The target is an archaeal pantetheine-phosphate adenylyltransferase: MAQIDFYKKYFILLKILENRMPLSLVGMGGTFDHLHDGHRYLIETALSLSHKVVIGLTIQEMLKRKNFASKIESYEIRKNNLENFISSITDLNRVKIIELDNPYGPPIDDPEYEGIVVSQETYKGAFKINEIRAEKGFNPLIIIIIPMIMGEKNQRLSSTVIREKL

The starting design is a 72-residue minibinder: MKLQKIIIIDPDPEGEEPFIPLVEVKGNKAINRFNNPEKSEKILELALKILKEEFGIDKEEDITIYKSLLEQ

The predicted pose of the binder on its target:
Amino acid sequence: MAQIDFYKKYFILLKILENRMPLSLVGMGGTFDHLHDGHRYLIETALSLSHKVVIGLTIQEMLKRKNFASKIESYEIRKNNLENFISSITDLNRVKIIELDNPYGPPIDDPEYEGIVVSQETYKGAFKINEIRAEKGFNPLIIIIIPMIMGEKNQRLSSTVIREKL
Amino acid sequence: MKLQKIIIIDPDPEGEEPFIPLVEVKGNKAINRFNNPEKSEKILELALKILKEEFGIDKEEDITIYKSLLEQ
């Protein structure tokens, strides 16, 4: 997908939030194995809504239970692919990639996070994060859910489907 | 009880109309806002599912729904 001005698409959302977007800090987490357009859309959405984005990239130890786990790219390959994509659409200094060794990441320990970008398949974790944040007296994250886009030809593919075809 | 905001963004690479469902939850009350009724049905279902499963909000008197500010 081209680098389209996401502010034009999300103008109504910015008005509803009653704030001057972008947010200061948004998190997202994932495996980002075999980077595809679904991953790119998540990242582009986060960058359109926030000055800074922290991507928690799952370490190999967390991936042993995934389907076709032996075909999951190494952490270094997945990180390099992310950095290459991010640098093609924005200043890489806007994004920090960190190792993710647990399902929640830094938002349960860092009150400065303002939002989290998740998919329809991963959004339940965001609500758990907000429960933990509430226990600690932190503000809840704004939870930004991108529903799964169904379709195959010119649409997003899942990493599991890509791994299966390898 | 702090206000929680859930934003559901329907990616539509073929469409140009912004689609911006916002789910706001405070206490046992929720407000859902949608701006595209043709695309809102799946998102409303997801929003109502989230309200029930994550917040225990499933009574109609506790949920306000606004469909599209452009709807007449």

The site centres on a target strand, I142 to I146. The binder's first strand pairs with it, using the backbones of K5, I7 and I9 to hydrogen-bond with target I143 and I145. On one side of this pairing, binder I7, I9, I20 and L22 meet a hydrophobic patch that includes target Y10, L13 and I16. On the other, binder I6, I50, E54 and F55 surround target F127, while binder E53 and E54 form salt bridges with target K124.

All structures and binding effects here are computed, and only experiments could confirm them. In what follows, residues belong to the binder unless identified as the target's.

## Mutant 1: I31T

Predicted affinity increases with I31T. This third-strand position makes no stable contact with the target as either isoleucine or the smaller, more polar threonine. Elsewhere, P18 comes to rest against target K9, so the benefit may be indirect. I31T is carried forward.

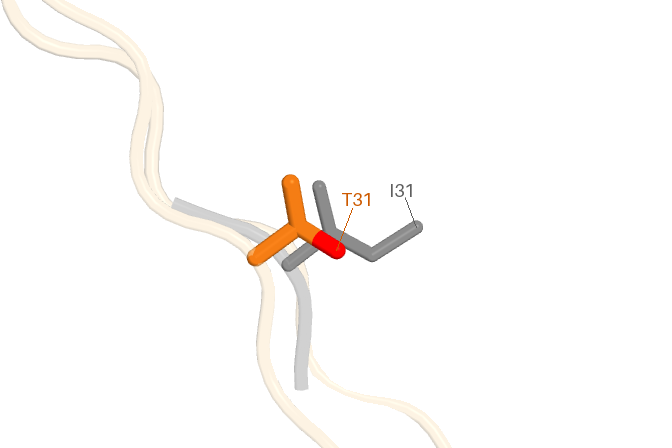
I31T, with the old side chain gray and the new one orange; target residues, blue in close-ups, are too distant to appear here. In every panel, a dashed line is a polar contact in that particular model; the text follows the consensus of the predictions, so the two can differ.

## Mutant 2: D58E and L70F

Adding D58E and L70F gives a much poorer predicted binder. Neither loop position holds a steady contact with the target before or after. However, L69 leaves target I12, and P11 slips from target I146 to P147. The larger side chains may disturb packing indirectly, but their effects cannot be separated. Both are discarded.

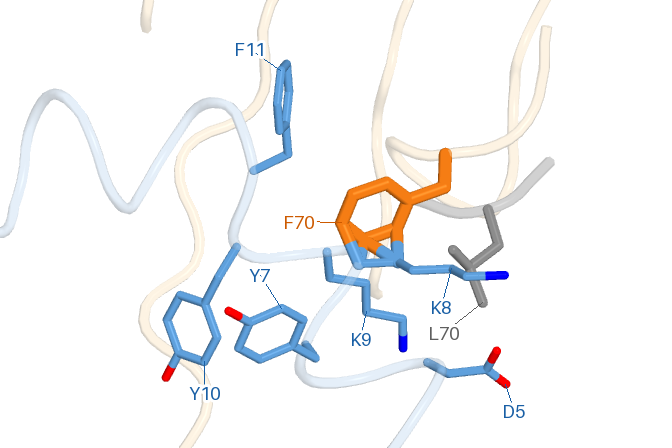
L70F in superimposed models, with target D5, Y7, K8, K9, Y10 and F11.

## Mutant 3: S40A

S40A is expected to hurt binding. It removes a hydroxyl group from the binder's helix at a position where neither residue engages the target. The contacts do not explain the decline, and serine stays.

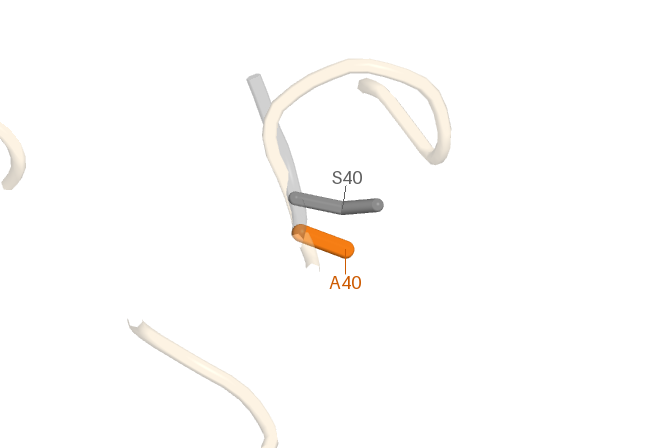
S40A, with no target residue near enough to draw.

## Mutant 4: K5L, I7L, I8A and K49M

Together, K5L, I7L, I8A and K49M score far below the best design so far. The mutant cannot be placed reliably on the target. Previously, K5 hydrogen-bonded to the backbone of target I16, K5 and I7 lay against target I142, and I8 met target P147, while K49 in the helix only grazed target Y123. Losing the amine of K5 and reshaping so much of the pairing strand plausibly spoils the fit, though no single mutation can be blamed.

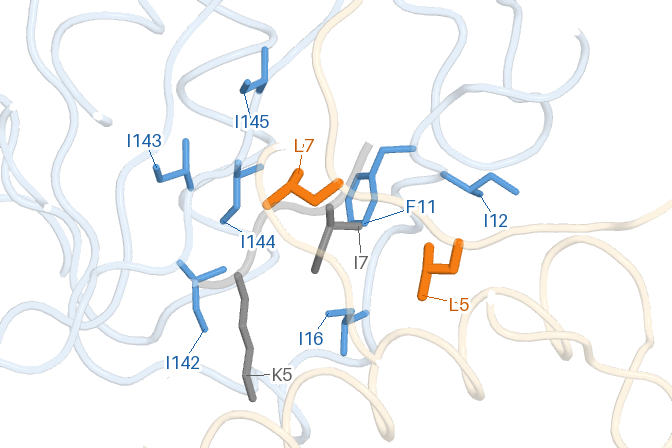
I7L and K5L, with target F11, I12, I16 and I142 to I145.

## Mutant 5: I20F, E54D, F55Y and S68P

Predicted affinity decreases sharply with I20F, E54D, F55Y and S68P, and no dependable binding arrangement emerges. In the helix, E54 and F55 had touched target F127, with E54 also reaching target K124. A shorter acid and an added hydroxyl may suit that patch poorly. The cause could also be the larger ring at second-strand position 20, which had brushed target K9, or the rigid proline in a loop position that had no lasting contact.

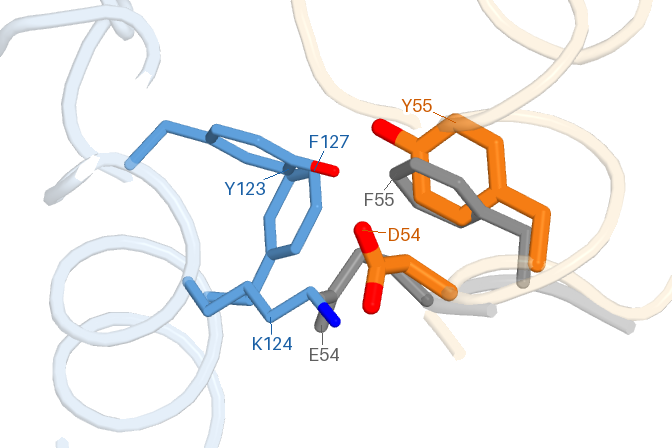
E54D and F55Y, with target Y123, K124 and F127.

## Mutant 6: E17Q

E17Q is predicted to weaken binding greatly. The loop glutamate lies against target K9, whereas glutamine loses that contact. The binder shifts, separating P18 from target K9 and L22 from target I16, and breaking the salt bridge from E54 to target K124. Because glutamine keeps nearly the same shape, the negative charge probably helps hold this loop near the lysine.

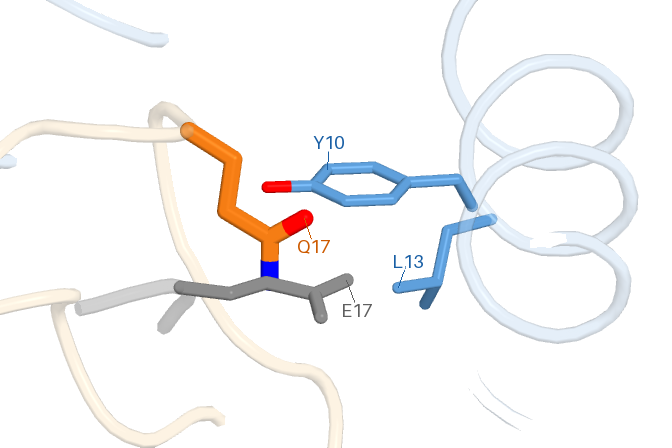
E17Q in superimposed models, with target Y10 and L13.

## Mutant 7: I50R

The I50R mutant is a far poorer predicted binder. Isoleucine projects from the helix against the rings of target Y123 and F127, and with arginine the model finds no convincing placement for the binder. A long, charged side chain appears ill suited to this hydrophobic contact.

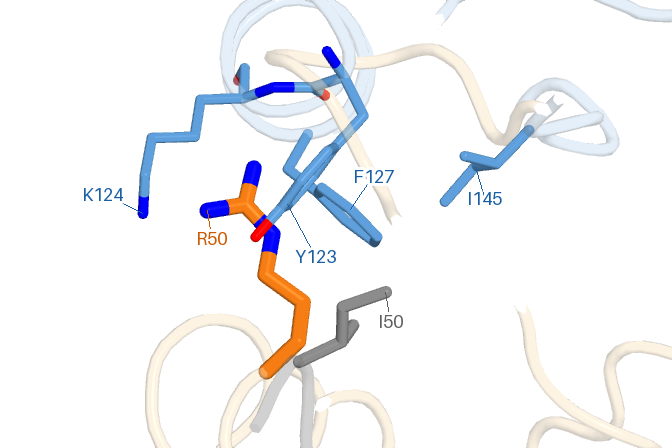
I50R in superimposed models, with target Y123, K124, F127 and I145.

## Mutant 8: I50Y

I50Y scores far below the best design so far. Tyrosine might seem a natural partner for target Y123 and F127, yet the packing made by isoleucine gives way to an uncertain complex. Taken with I50R, this suggests that the space favors a compact, nonpolar side chain. I50 is retained.

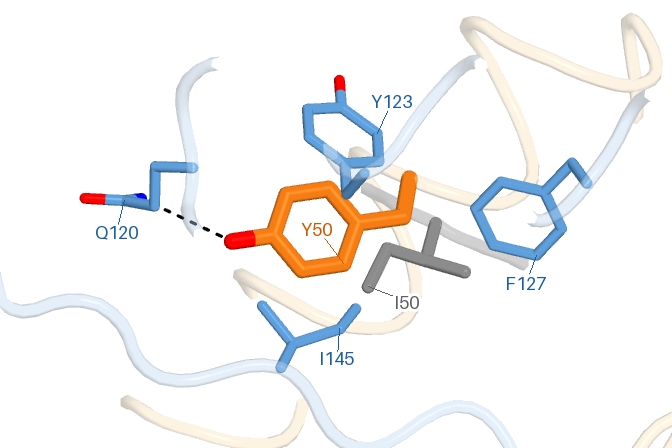
I50Y, with target Q120, Y123, F127 and I145.

## Mutant 9: I6S and R33K

Combining I6S with R33K is expected to hurt binding severely. I6 in the pairing strand had covered target F127 and I145, while R33 in the third strand had no regular partner on the target. The mutant's position is too uncertain to assign contacts. Small, polar serine would give up hydrophobic packing, but this pair alone cannot show which mutation matters.

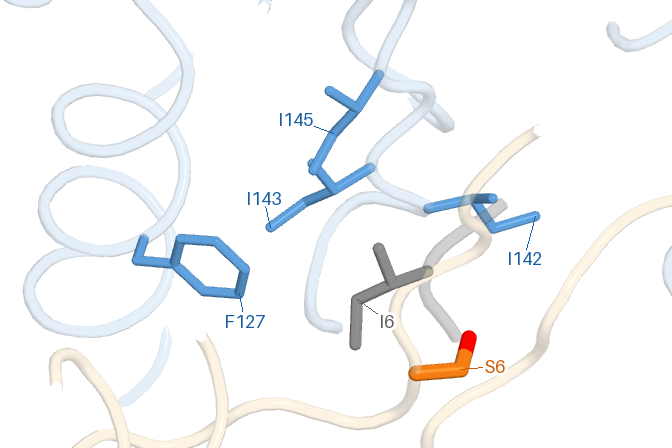
I6S in superimposed models, with target F127, I142, I143 and I145.

## Mutant 10: R33K

With R33K alone, predicted affinity decreases steeply. Neither side chain makes a persistent target contact, yet the binder moves: P11 leaves target Y41 and I146, P18 leaves target K9, and I9 meets target T45. Arginine may support the binder's own structure in a way lysine cannot, despite their equal charge. The previous result therefore cannot be assigned to I6S.

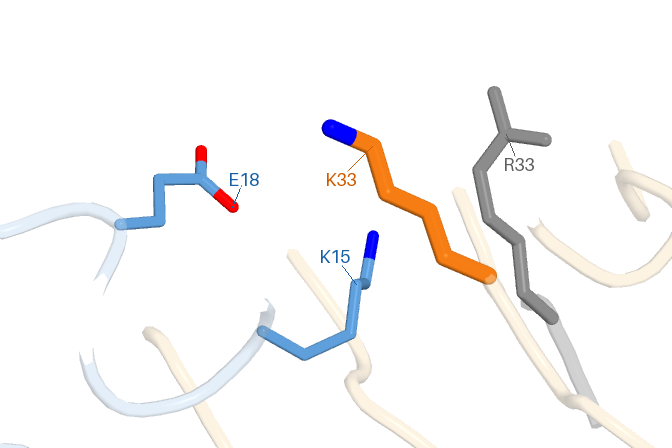
R33K, with target K15 and E18.

## Mutant 11: I7V and L22R

I7V with L22R leaves predicted affinity about the same. The shorter valine preserves strand pairing but loses contact with target I142. In the second strand, R22 keeps leucine's contact with target I16, hydrogen-bonds to its backbone and forms a salt bridge with target E18. P18 and I20 also gain packing, while P11 and L69 lose some. Gains and losses may cancel, and the pair is not adopted.

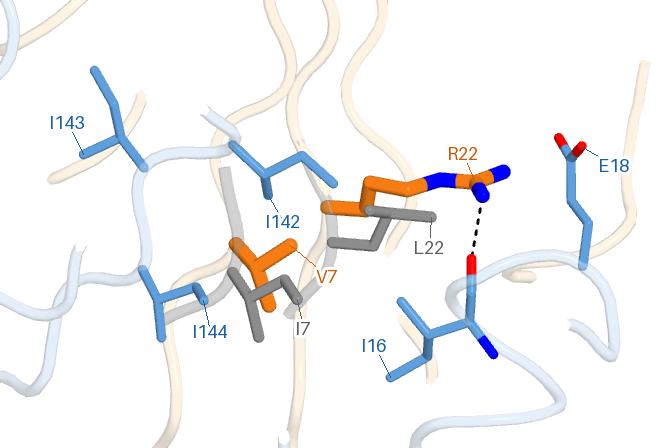
I7V and L22R, with target I16, E18 and I142 to I144.

## Mutant 12: P21V and E54Q

P21V and E54Q together are predicted to strengthen binding. Q54 still lies against target F127 but gives up the salt bridge to target K124, so that bridge appears dispensable here. Position 21 has no steady target contact in either form, although valine generally suits a strand better than proline and may stabilize the second strand. Either mutation could be responsible, and both join I31T in the best design so far.

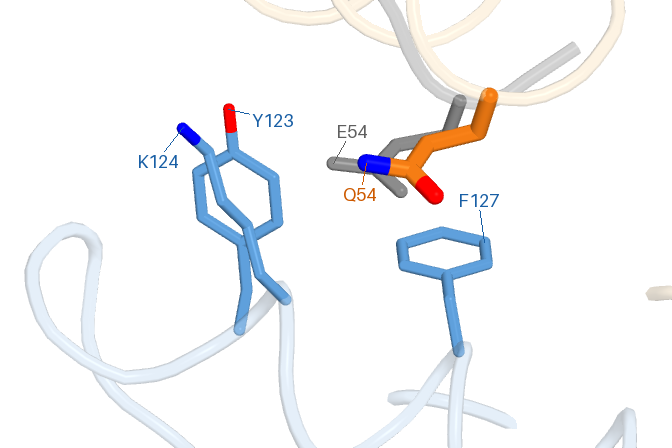
E54Q, with target Y123, K124 and F127.

## Mutant 13: L70F

On its own, L70F scores about level with the best design so far. In that design, loop residue L70 touches target I12; the larger phenylalanine reaches target K15 and I16 instead. Nearby, I9 trades target Y10 for L13, and I20 replaces L69 against target I12. Packing is rearranged without a clear benefit, so leucine stays. The result casts suspicion on D58E in mutant 2, although the surrounding sequence differs.

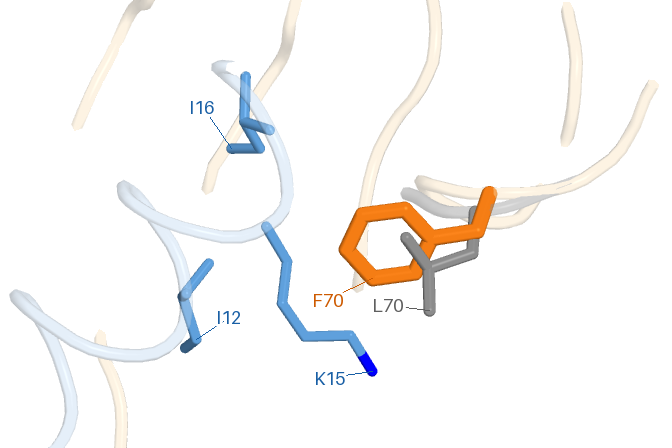
L70F, with target I12, K15 and I16.

## Mutant 14: E16K, E41K, L48K and L70K

Predicted binding is essentially unchanged by E16K, E41K, L48K and L70K. Loop position 16 only skims target K9 with either charge, helix positions 41 and 48 remain out of contact, and K70 loses leucine's packing against target I12. These peripheral positions seem to tolerate a substantial change in charge. The set is not carried forward.

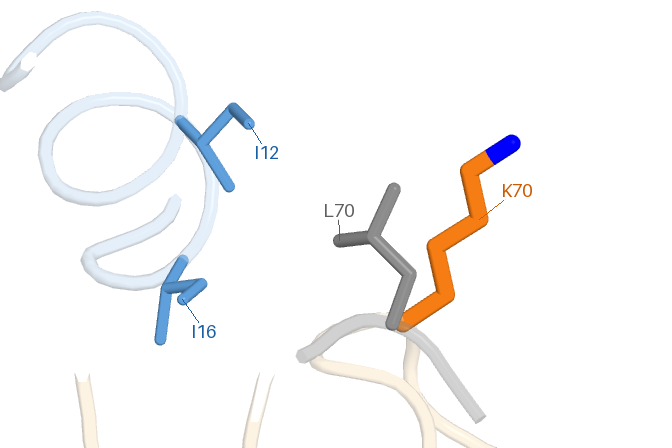
L70K, with target I12 and I16.

## Mutant 15: K5M, I6M, I7W and I50L

K5M, I6M, I7W and I50L produce a much poorer predicted binder. Strand pairing survives, and the bulky W7 reaches target I12, I16, P22, L23 and L49, but the binder shifts. M5 exchanges target L17 and I142 for K9, M6 loses target I143 and I145, and L50 keeps target Y123 but loses F127. Tryptophan may wedge the binder out of position, though it is not tested alone. New contacts at one residue need not improve the whole interface.

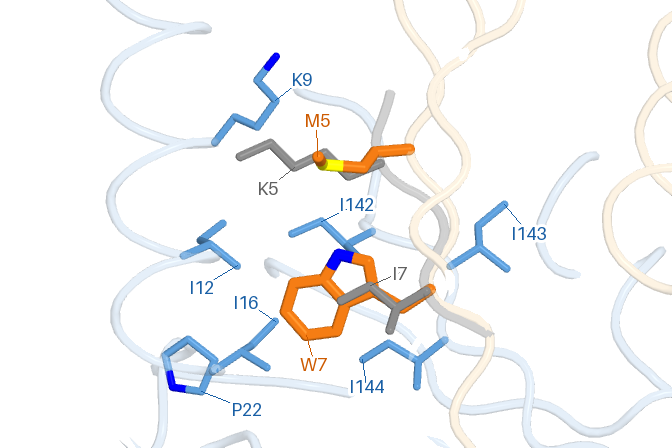
I7W and K5M, with target K9, I12, I16, P22 and I142 to I144.

## Mutant 16: I7M and P18K

I7M with P18K is predicted to weaken binding markedly. The binder adopts a different placement, in which M7 retains target I145 but loses the backbone bond to target I143 and the packing against target L13, I142 and I144. In the loop, K18 loses proline's contacts with target K9 and Y10. Flexible methionine may anchor the strand less well, and the new lysine may be repelled by target K9.

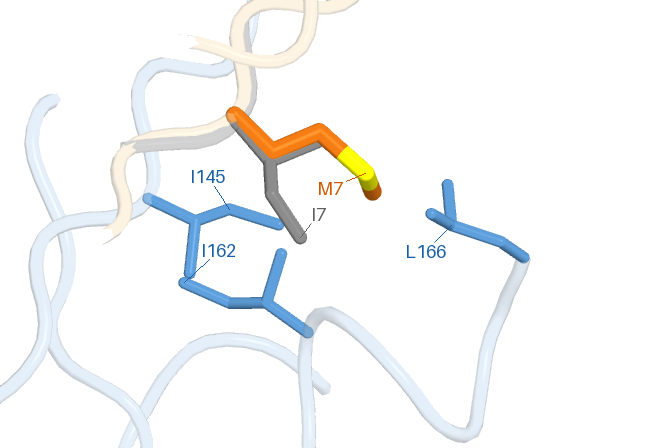
I7M in superimposed models, with target I145, I162 and L166.

## Mutant 17: I8E and E53R

A large decrease in predicted affinity follows I8E and E53R. In the pairing strand, E8 keeps isoleucine's contact with target I145 but loses target P147. In the helix, E53 had a hydrogen bond to target Y123 and a salt bridge to target K124; arginine instead puts a positive charge beside that lysine. The binder shifts, drawing K2 and Q4 off target P140. Both charge repulsion and an acid on a nonpolar surface are plausible causes.

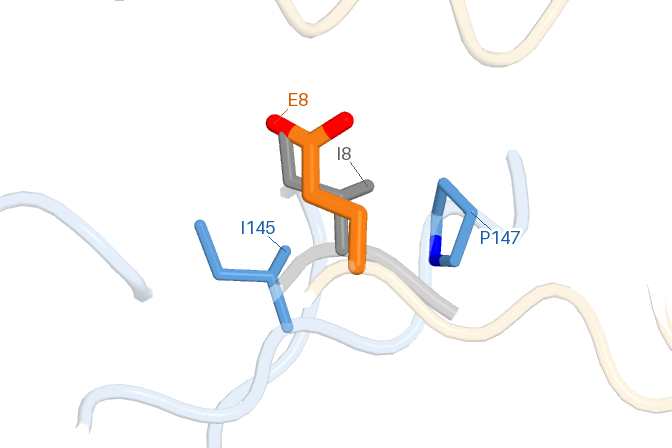
I8E, with target I145 and P147.

## Mutant 18: K26E, N32L, L48K and L70F

The combination of K26E, N32L, L48K and L70F is expected to help binding. Strand positions 26 and 32 and helix position 48 have no stable target contacts before or after, while F70 again exchanges target I12 for K15 and I16. Although I9 leaves target Y10, the unchanged D10 gains hydrogen bonds to the backbone of target M148, I149 and M150, which may explain the improvement. L70F alone made little difference, so the other mutations probably contribute indirectly. All four are kept.

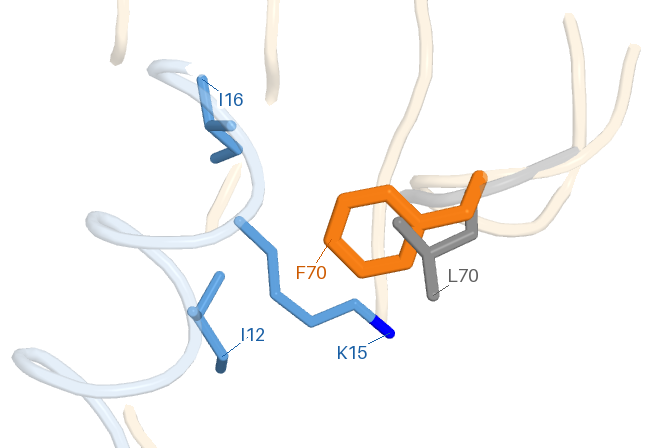
L70F, with target I12, K15 and I16.

## What the target favors

Mutant 18 is the best design overall and a far better predicted binder than the starting design. It carries P21V, K26E, I31T, N32L, L48K, E54Q and L70F: MKLQKIIIIDPDPEGEEPFIVLVEVEGNKATLRFNNPEKSEKILELAKKILKEQFGIDKEEDITIYKSLFEQ

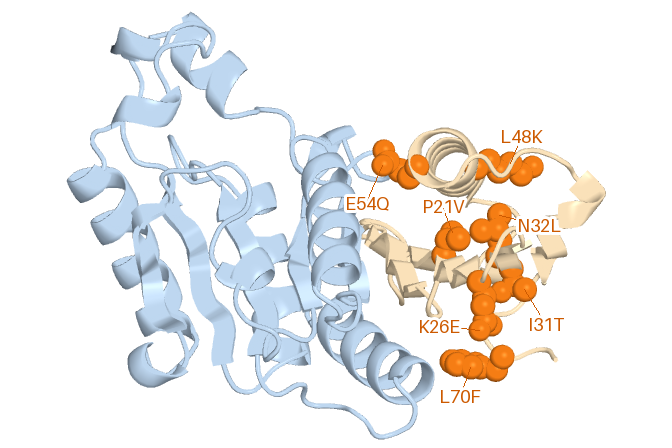
The final complex, with the target pale blue, the binder pale orange and side chains that differ from the start shown as orange spheres.

The predictions favor a binder strand, positions 5 to 9, that pairs with target I143 and I145 and presents branched, hydrophobic isoleucines at 6 to 9. On one flank, compact, nonpolar I50 meets target Y123 and F127, supported by F55 and by a residue at 54 that need not be charged. On the other, I20, L22 and F70 cover target I12, K15 and I16, with more room for variation at 22 and 70. At the strand's end, D10 offers hydrogen-bond acceptors to the target loop from M148 to M150.

The predictions disfavor large polar or charged residues at 50, neutralizing E17 and replacing R33, even with lysine. Combined mutations also argue, less conclusively, against extensively reshaping the pairing strand or placing a positive charge at 53 beside target K124. Every predicted gain preserves the central strand and I50, and includes a change at a position outside the interface.